Side-chain changes in a nanobody designed against a CapF domain protein

The target was the capsular polysaccharide assembling protein CapF C-terminal domain-containing protein from Candidatus Roizmanbacteria.

Target sequence: MKSVKLRQFTDHRGSLAENTLEKIMLESRHFFVSKSKPGTVRGNHYHKHKSEWFLVIKGECKLCLEDVVTKTGEERAITEKDNVLVHIGPNVAHVFVNTGSSELILLAFVNEVLDHQNPDTYEYKINL

Starting nanobody, numbered sequentially along the chain: EVQLVESGGGLVQAGGSLRLSCVASGITVEKSFMAWYRQPPGNERDWVATIFKGETYYADSVKGRFTVSRDNAKNTLYLQMNSLEPEDTATYYCWDIWDKIWGQGTLVTVSS

This is the structural model for those sequences.
């Protein structure tokens, strides 16, 4: 699973996590925030062309991935405390499961502008 | 065709126990990503518990009281509910997350 740990600072006022990889910001054309209720899922699909970078802002989840070409899968538990930016590239099916009791909030950056007429999104059931 | 059938609901006094069953066909419970939800009267469906690759997850309101298990030979998912409270009164649903299929539900009523 490709991921980048954000640079972190903590003091008596709280904490800050920041992206130090300029490339991610230079490639990004779009962002969105996803909020999901406990026990629900986001994704269950893949893209043929776009890449996405995800950050868990609040809550906890299980991320499941499967490369639709090689059929290689992996999974990882991720929480708001991990402060990792996860890269999901083309042909990688993905699902985020809210495994916590609170709302899961994800921030995502995407290297393509959303085209509602051609969203580059294909449903895919990840093999467990 | 995937089909889920819940049973085991009924009337129980506070402090009591019930075990709900969800019998599946068209999928293998052992290899499935499944959840229990409940819908209290007049309210939306709330998440109760999830089972995924042998790991189980619970809503805070049911932790320590409810346990998800399965019987692979019977292709059945269970929800053991202990120390029931009137707030647990709801129709309980089995949910197949991948196929997005609900069961028909089984009513649990907890009296004070």

All structures and outcomes below are a structural model's predictions, plausible but never verified by measurement.

1. With E55D and Y57W in place, predicted binding stayed about level. The shorter D55 kept the salt bridge to target K62 but lay near the like charge of target E75. W57 rested against target T99 as tyrosine had, suggesting that another large ring could serve there. Neither change was kept.

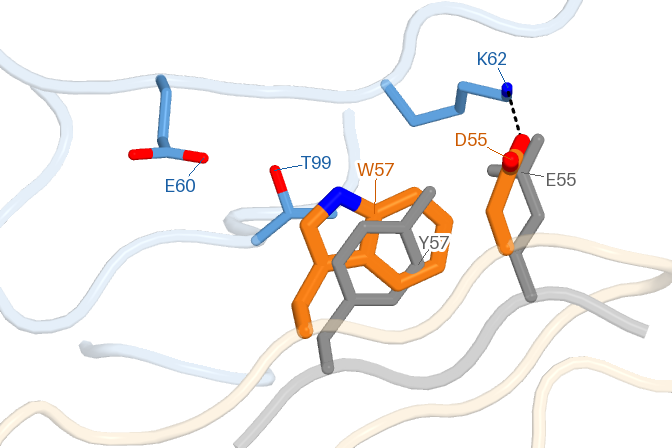
Y57W and E55D with target E60, K62 and T99; in close-ups, old side chains are gray, new ones orange and target residues blue. In every panel, a dashed line is a polar contact in that particular model; some don't hold up in repeat predictions, and the text doesn't count them.

2. What the F52L and I97T variant did to predicted binding was improve it. In CDR2, F52 had lain against target K62, C64 and L128, and leucine retained only L128. In CDR3, the smaller, more polar T97 still met target V41, which binder F33 now reached too. Reduced bulk may have eased the fit, though neither change could be credited alone. Both were carried forward.

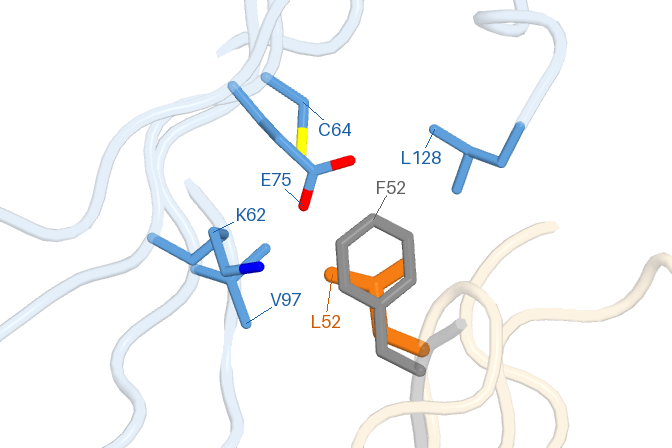
F52L with target K62, C64, E75, V97 and L128.

3. For F33V, the computed result was tighter binding. The CDR1 phenylalanine had pressed on target V41 and V97, whereas valine only grazed V97 and L128. Binder L52 now reached target K62, and binder W98 traded its contact with target N44 for a hydrogen bond to the backbone of target I126. Removing the ring probably let its neighbors settle. V33 was kept.

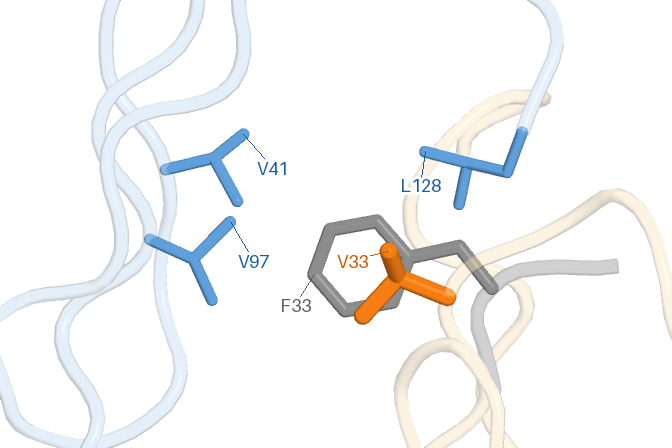
F33V with target V41, V97 and L128.

4. The prediction placed K31W with Y57Q far below the best design so far. Binder K31 had only brushed target L128, while Y57 had covered target T99. The variant had no reliable bound arrangement, so the effects of adding one ring and removing another could not be separated.

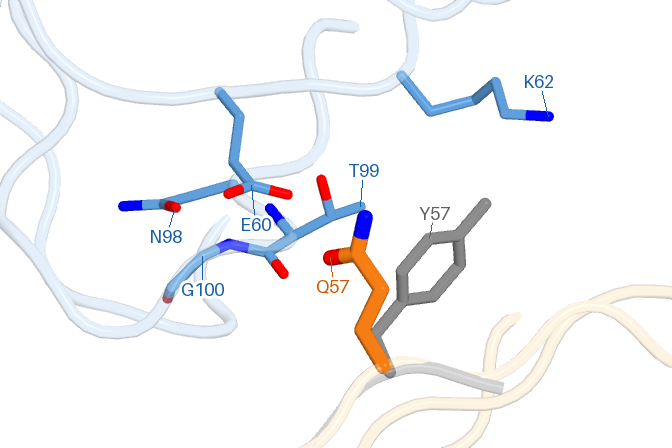
Y57Q, overlaid on the earlier design's pose, with target E60, K62, N98, T99 and G100.

5. With V33F, K53R and W98F in place, predicted binding fell. The restored F33 touched target C64, V95, V97 and L128, and R53 preserved the salt bridge to target E75. F98, lacking tryptophan's ring NH, lost the hydrogen bond to target I126 and moved from V95 and L128 to N44, Y124 and K125. The wider contact at binder position 33 did not rescue the combination.

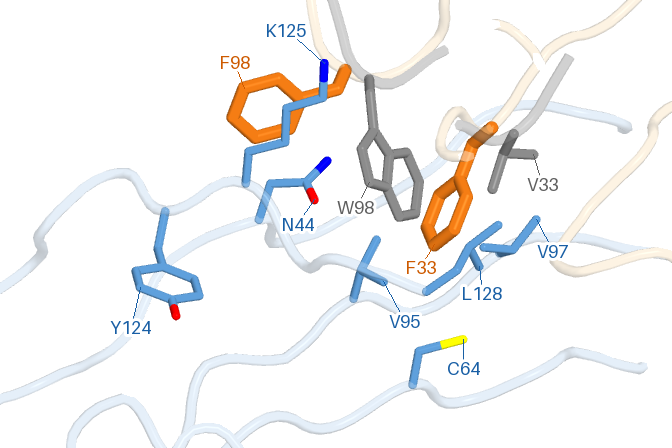
W98F and V33F with target N44, C64, V95, V97, Y124, K125 and L128.

6. The effect of W98Y on modelled binding was to reduce it. Tyrosine lay against target N44 and K125, giving up tryptophan's contacts with V95 and L128 and its bond to the I126 backbone. Binder D99 also lost its salt bridge to target K125. This single change suggested that tryptophan's broad nonpolar face and NH donor suited the site better than a phenol ring.

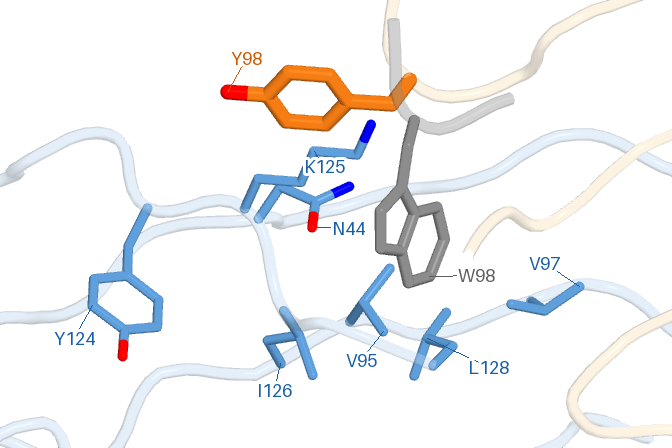
W98Y with target N44, V95, V97, Y124, K125, I126 and L128.

7. For T50S with L52P, computed binding was much weaker, and the model could not place the nanobody with confidence. Binder T50 had made only glancing contact with target G39, but L52 had sat against target K62 and V97. Proline shortens that reach and constrains the backbone, which may have distorted CDR2, although it was not tested alone.

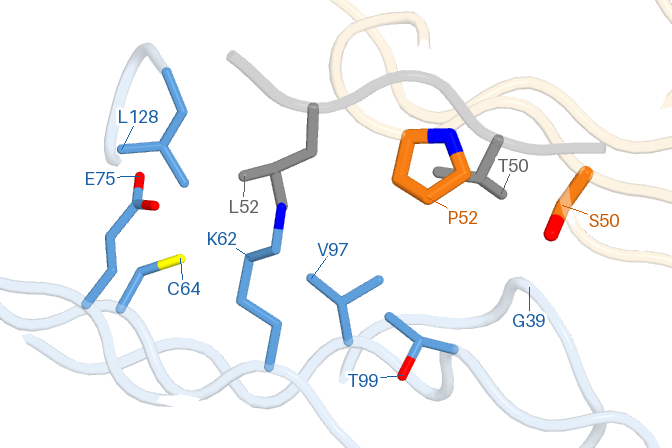
L52P and T50S with target G39, K62, C64, E75, V97, T99 and L128.

8. The prediction put L52I, Y57D and D99R well below the best design so far, with no dependable pose. The changes altered the branching of the side chain against target K62 and V97, replaced the ring on target T99 with an acid, and reversed the charge facing target K125. Repulsion from that lysine was one of several possible causes.

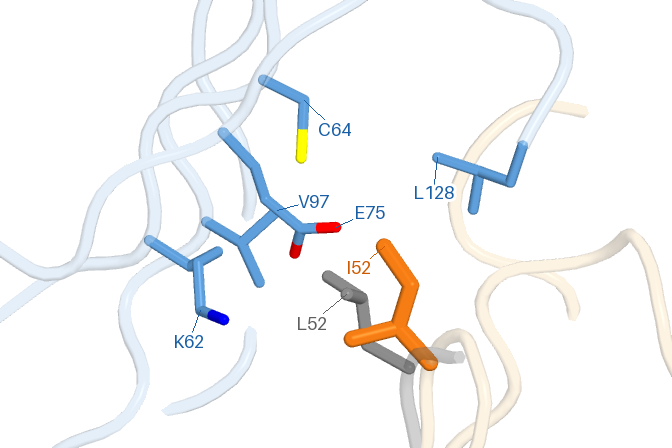
L52I, overlaid on the earlier design's pose, with target K62, C64, E75, V97 and L128.

9. With K31R, T50V and W98R in place, predicted binding fell sharply and the pose became uncertain. Binder positions 31 and 50 had scarcely met the target, whereas W98 had engaged target V95, I126 and L128. Exchanging its rigid ring for a flexible, charged chain was a plausible cause, though not an isolated one.

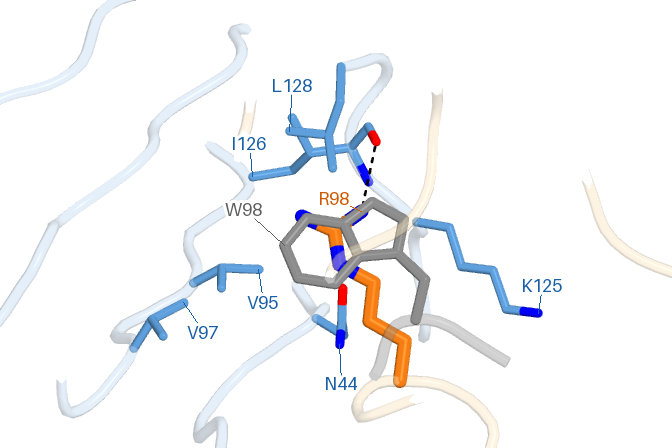
W98R with target N44, V95, V97, K125, I126 and L128.

10. What Y57I did to predicted binding was reduce it greatly. Isoleucine still touched target T99, but binder W47 lost target G100, K53 lost its salt bridge to target E75, and D60 lost its backbone hydrogen bond to target S101. The tyrosine seemed to hold the surrounding interface in position in a way that a smaller, branched group could not.

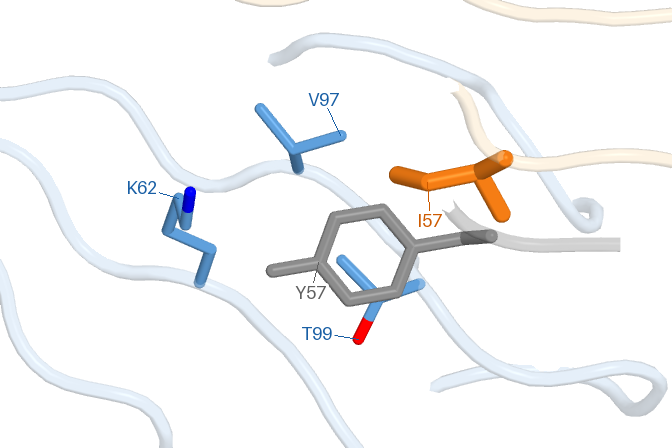
Y57I with target K62, V97 and T99.

11. For V33Y with Y57E, the computed outcome was far weaker binding, without a trustworthy pose. Tyrosine restored bulk near target V97 and L128, where valine had been favored over phenylalanine, and glutamate replaced the ring on target T99 with a charge. Either could have disturbed the fit.

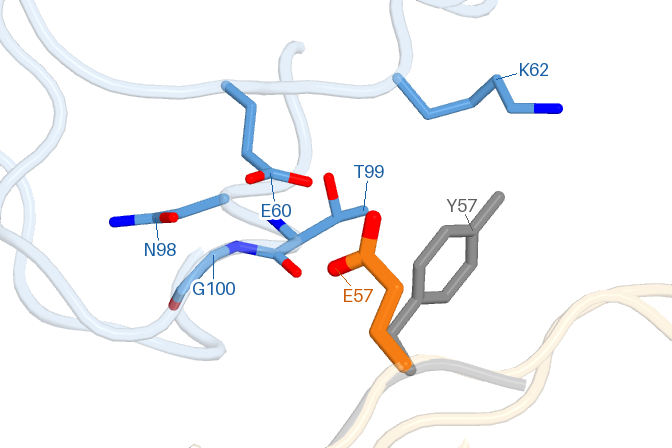
Y57E, overlaid on the earlier design's pose, with target E60, K62, N98, T99 and G100.

12. The model ranked T50A, Y57F and W98V far beneath the best design so far and found no convincing placement. Alanine trimmed a residue near target G39, and phenylalanine kept the ring that had met target T99 but dropped its hydroxyl. Valine had neither tryptophan's reach nor its donor for target I126, so the result could not show whether that hydroxyl mattered.

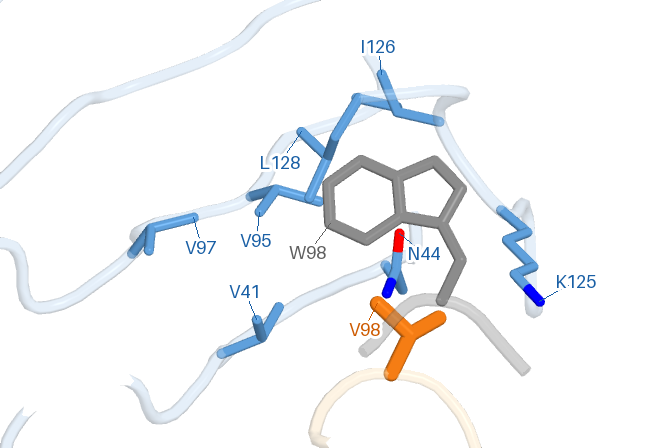
W98V with target V41, N44, V95, V97, K125, I126 and L128.

13. With Y57H, A59G and W98R in place, modelled binding dropped steeply. H57 remained on target T99, and G59, like alanine, skimmed target S101. R98 hydrogen-bonded to target N44 and the I126 backbone and lay along K125, I126 and L128, but left V95. These contacts did not explain so large a loss.

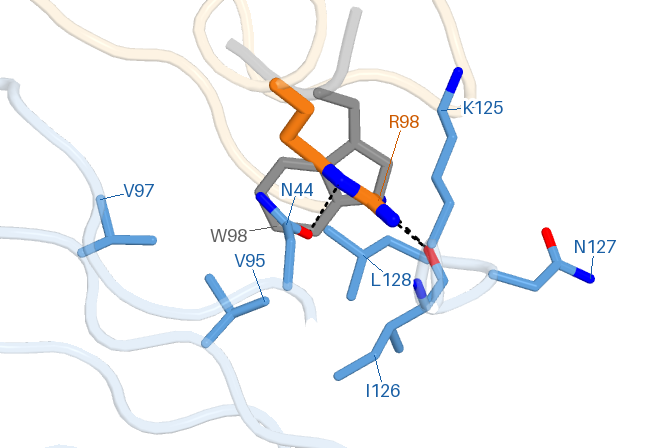
W98R with target N44, V95, V97, K125, I126, N127 and L128.

14. The effect of K53R, Y57S and Y58F on predicted binding was a large reduction, with no reliable pose. Arginine conserved the charge that had paired with target E75, and binder position 58 had hardly touched target S101. Serine removed the ring from target T99, making it the likeliest cause by analogy with Y57I.

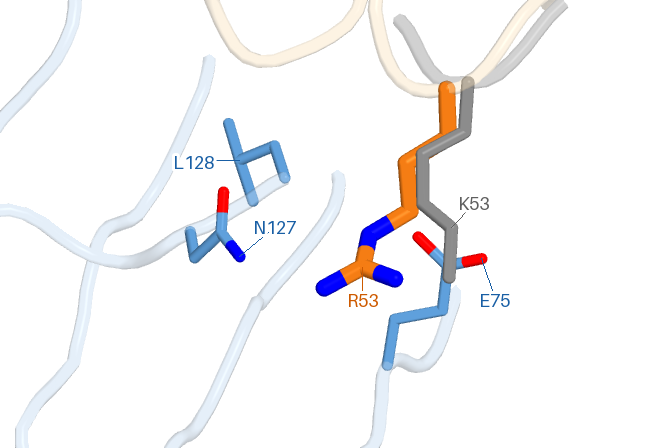
K53R with target E75, N127 and L128.

15. For K31F, Y58H and W98F, computed binding was much weaker. F31 only brushed target I126, N127 and L128, and H58 stayed marginal at target S101. F98 met target V95, K125 and L128 but could not hydrogen-bond to I126. That loss may have contributed, although the contacts accounted poorly for the size of the drop.

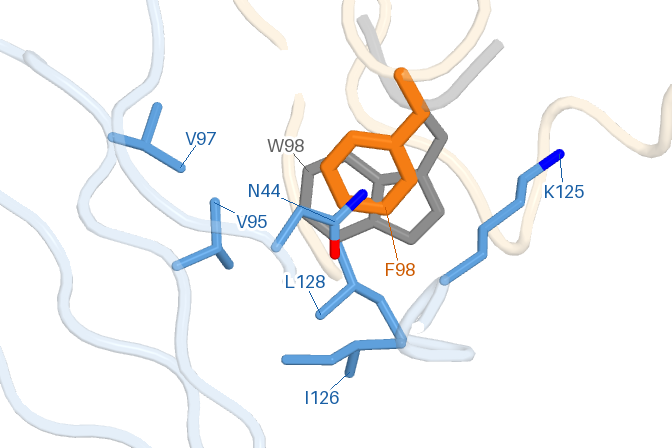
W98F with target N44, V95, V97, K125, I126 and L128.

16. The prediction placed S32W, Y58S and A59N about level with the best design so far. W32 reached target K125, where serine had only grazed L128, and binder positions 58 and 59 still skimmed target S101. Binder W98 shifted to target N44 and Y124, losing V95, L128 and the I126 hydrogen bond. Those contacts were therefore not indispensable, perhaps because W32 compensated. None of the changes was kept.

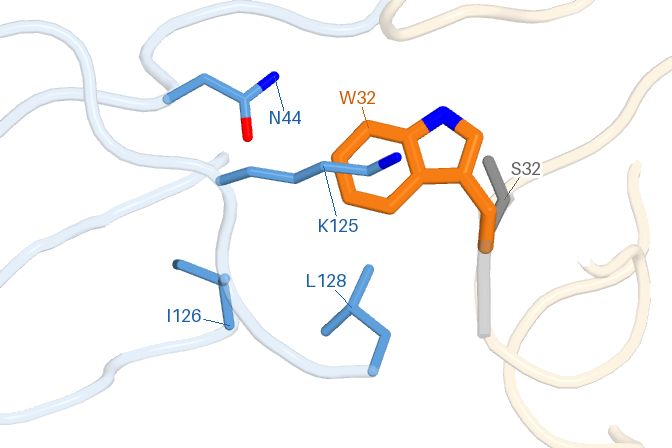
S32W with target N44, K125, I126 and L128.

17. With K31R, S32V and A59F in place, predicted binding rose. Where lysine had only brushed target L128, R31 hydrogen-bonded to target N127 and made a backbone-to-backbone bond with L128. V32 remained peripheral, while F59 lay against target S101, which alanine had scarcely reached. Binder V33 also closed onto target V97, and W98 regained target N44. Firmer contact at both edges probably helped, and all three changes were carried forward.

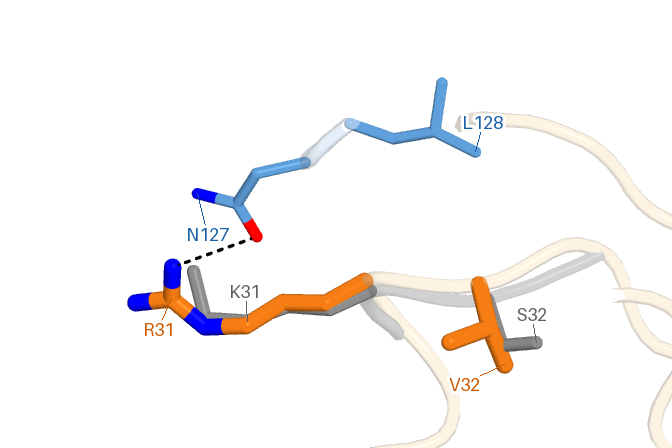
K31R and S32V with target N127 and L128.

18. What L52F, K53R and T97V did to predicted binding was reduce it greatly. F52 kept target K62 and C64 but exchanged V97 for E75 and L128. R53 still paired with target E75, and the binder's new valine still met target V41. However, binder R31 lost its bond to target N127 and V33 drew back from target V97, suggesting that the added bulk displaced CDR1.

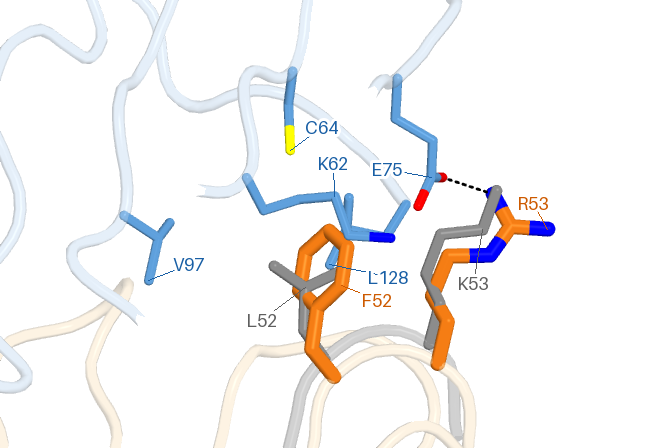
L52F and K53R with target K62, C64, E75, V97 and L128.

19. For V33T with Y57L, computed binding was far weaker and the pose unresolved. Threonine introduced a hydroxyl where valine had met the nonpolar target V97, and leucine replaced the ring on target T99. The outcome echoed Y57I, but the two changes could not be separated.

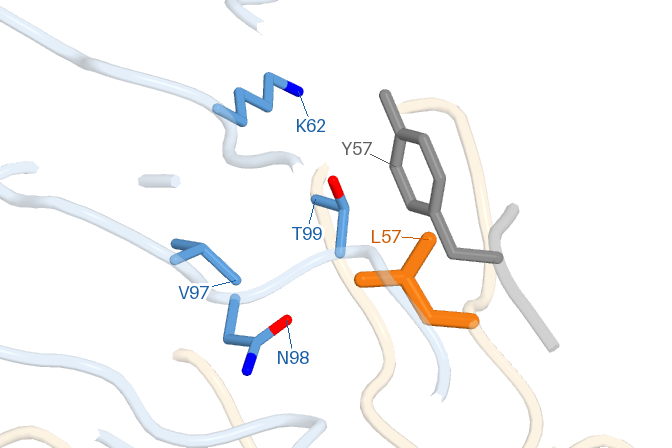
Y57L with target K62, V97, N98 and T99.

The best design overall was variant 17, carrying K31R, S32V, F33V, F52L, A59F and I97T. It had a confidently modelled interface and was predicted to bind far better than the starting nanobody.

Final sequence: EVQLVESGGGLVQAGGSLRLSCVASGITVERVVMAWYRQPPGNERDWVATILKGETYYFDSVKGRFTVSRDNAKNTLYLQMNSLEPEDTATYYCWDTWDKIWGQGTLVTVSS

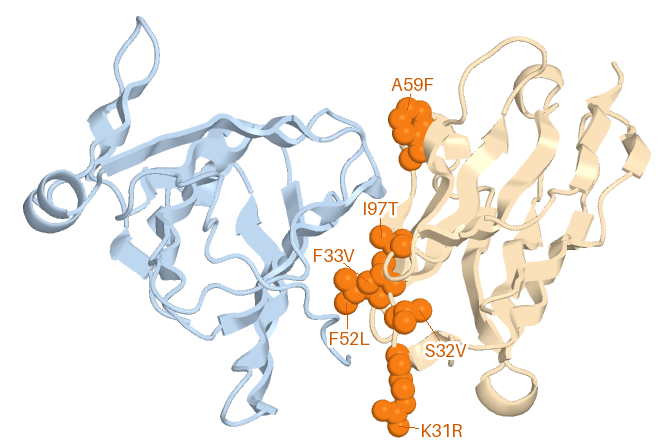
The whole final complex, with the target pale blue, the binder pale orange and side chains that differ from the start as orange spheres.

The predictions favored large aromatic side chains at two binder positions. At 57, against target T99, tyrosine served well, and only a tryptophan variant matched it. At 98, tryptophan spanned target N44, V95, K125 and L128 and hydrogen-bonded to the I126 backbone. Between them, more compact residues were favored: V33 and L52 around target V97, C64 and K62, and T97 on target V41. At the edges, R31 toward target N127 and L128 and F59 on target S101 were favored as a set with V32.

Complementary charges persisted, with binder E44, K53, E55 and D99 facing target K37, E75, K62 and K125, respectively. Framework residues Y37, W47 and D60 held the target around P38, G39, G100 and S101, but were never varied. The predictions argued against small, aliphatic or acidic residues at binder position 57, replacement of W98, and renewed bulk at 33 or 52, with the clearest evidence coming from the single changes Y57I, W98Y and F33V.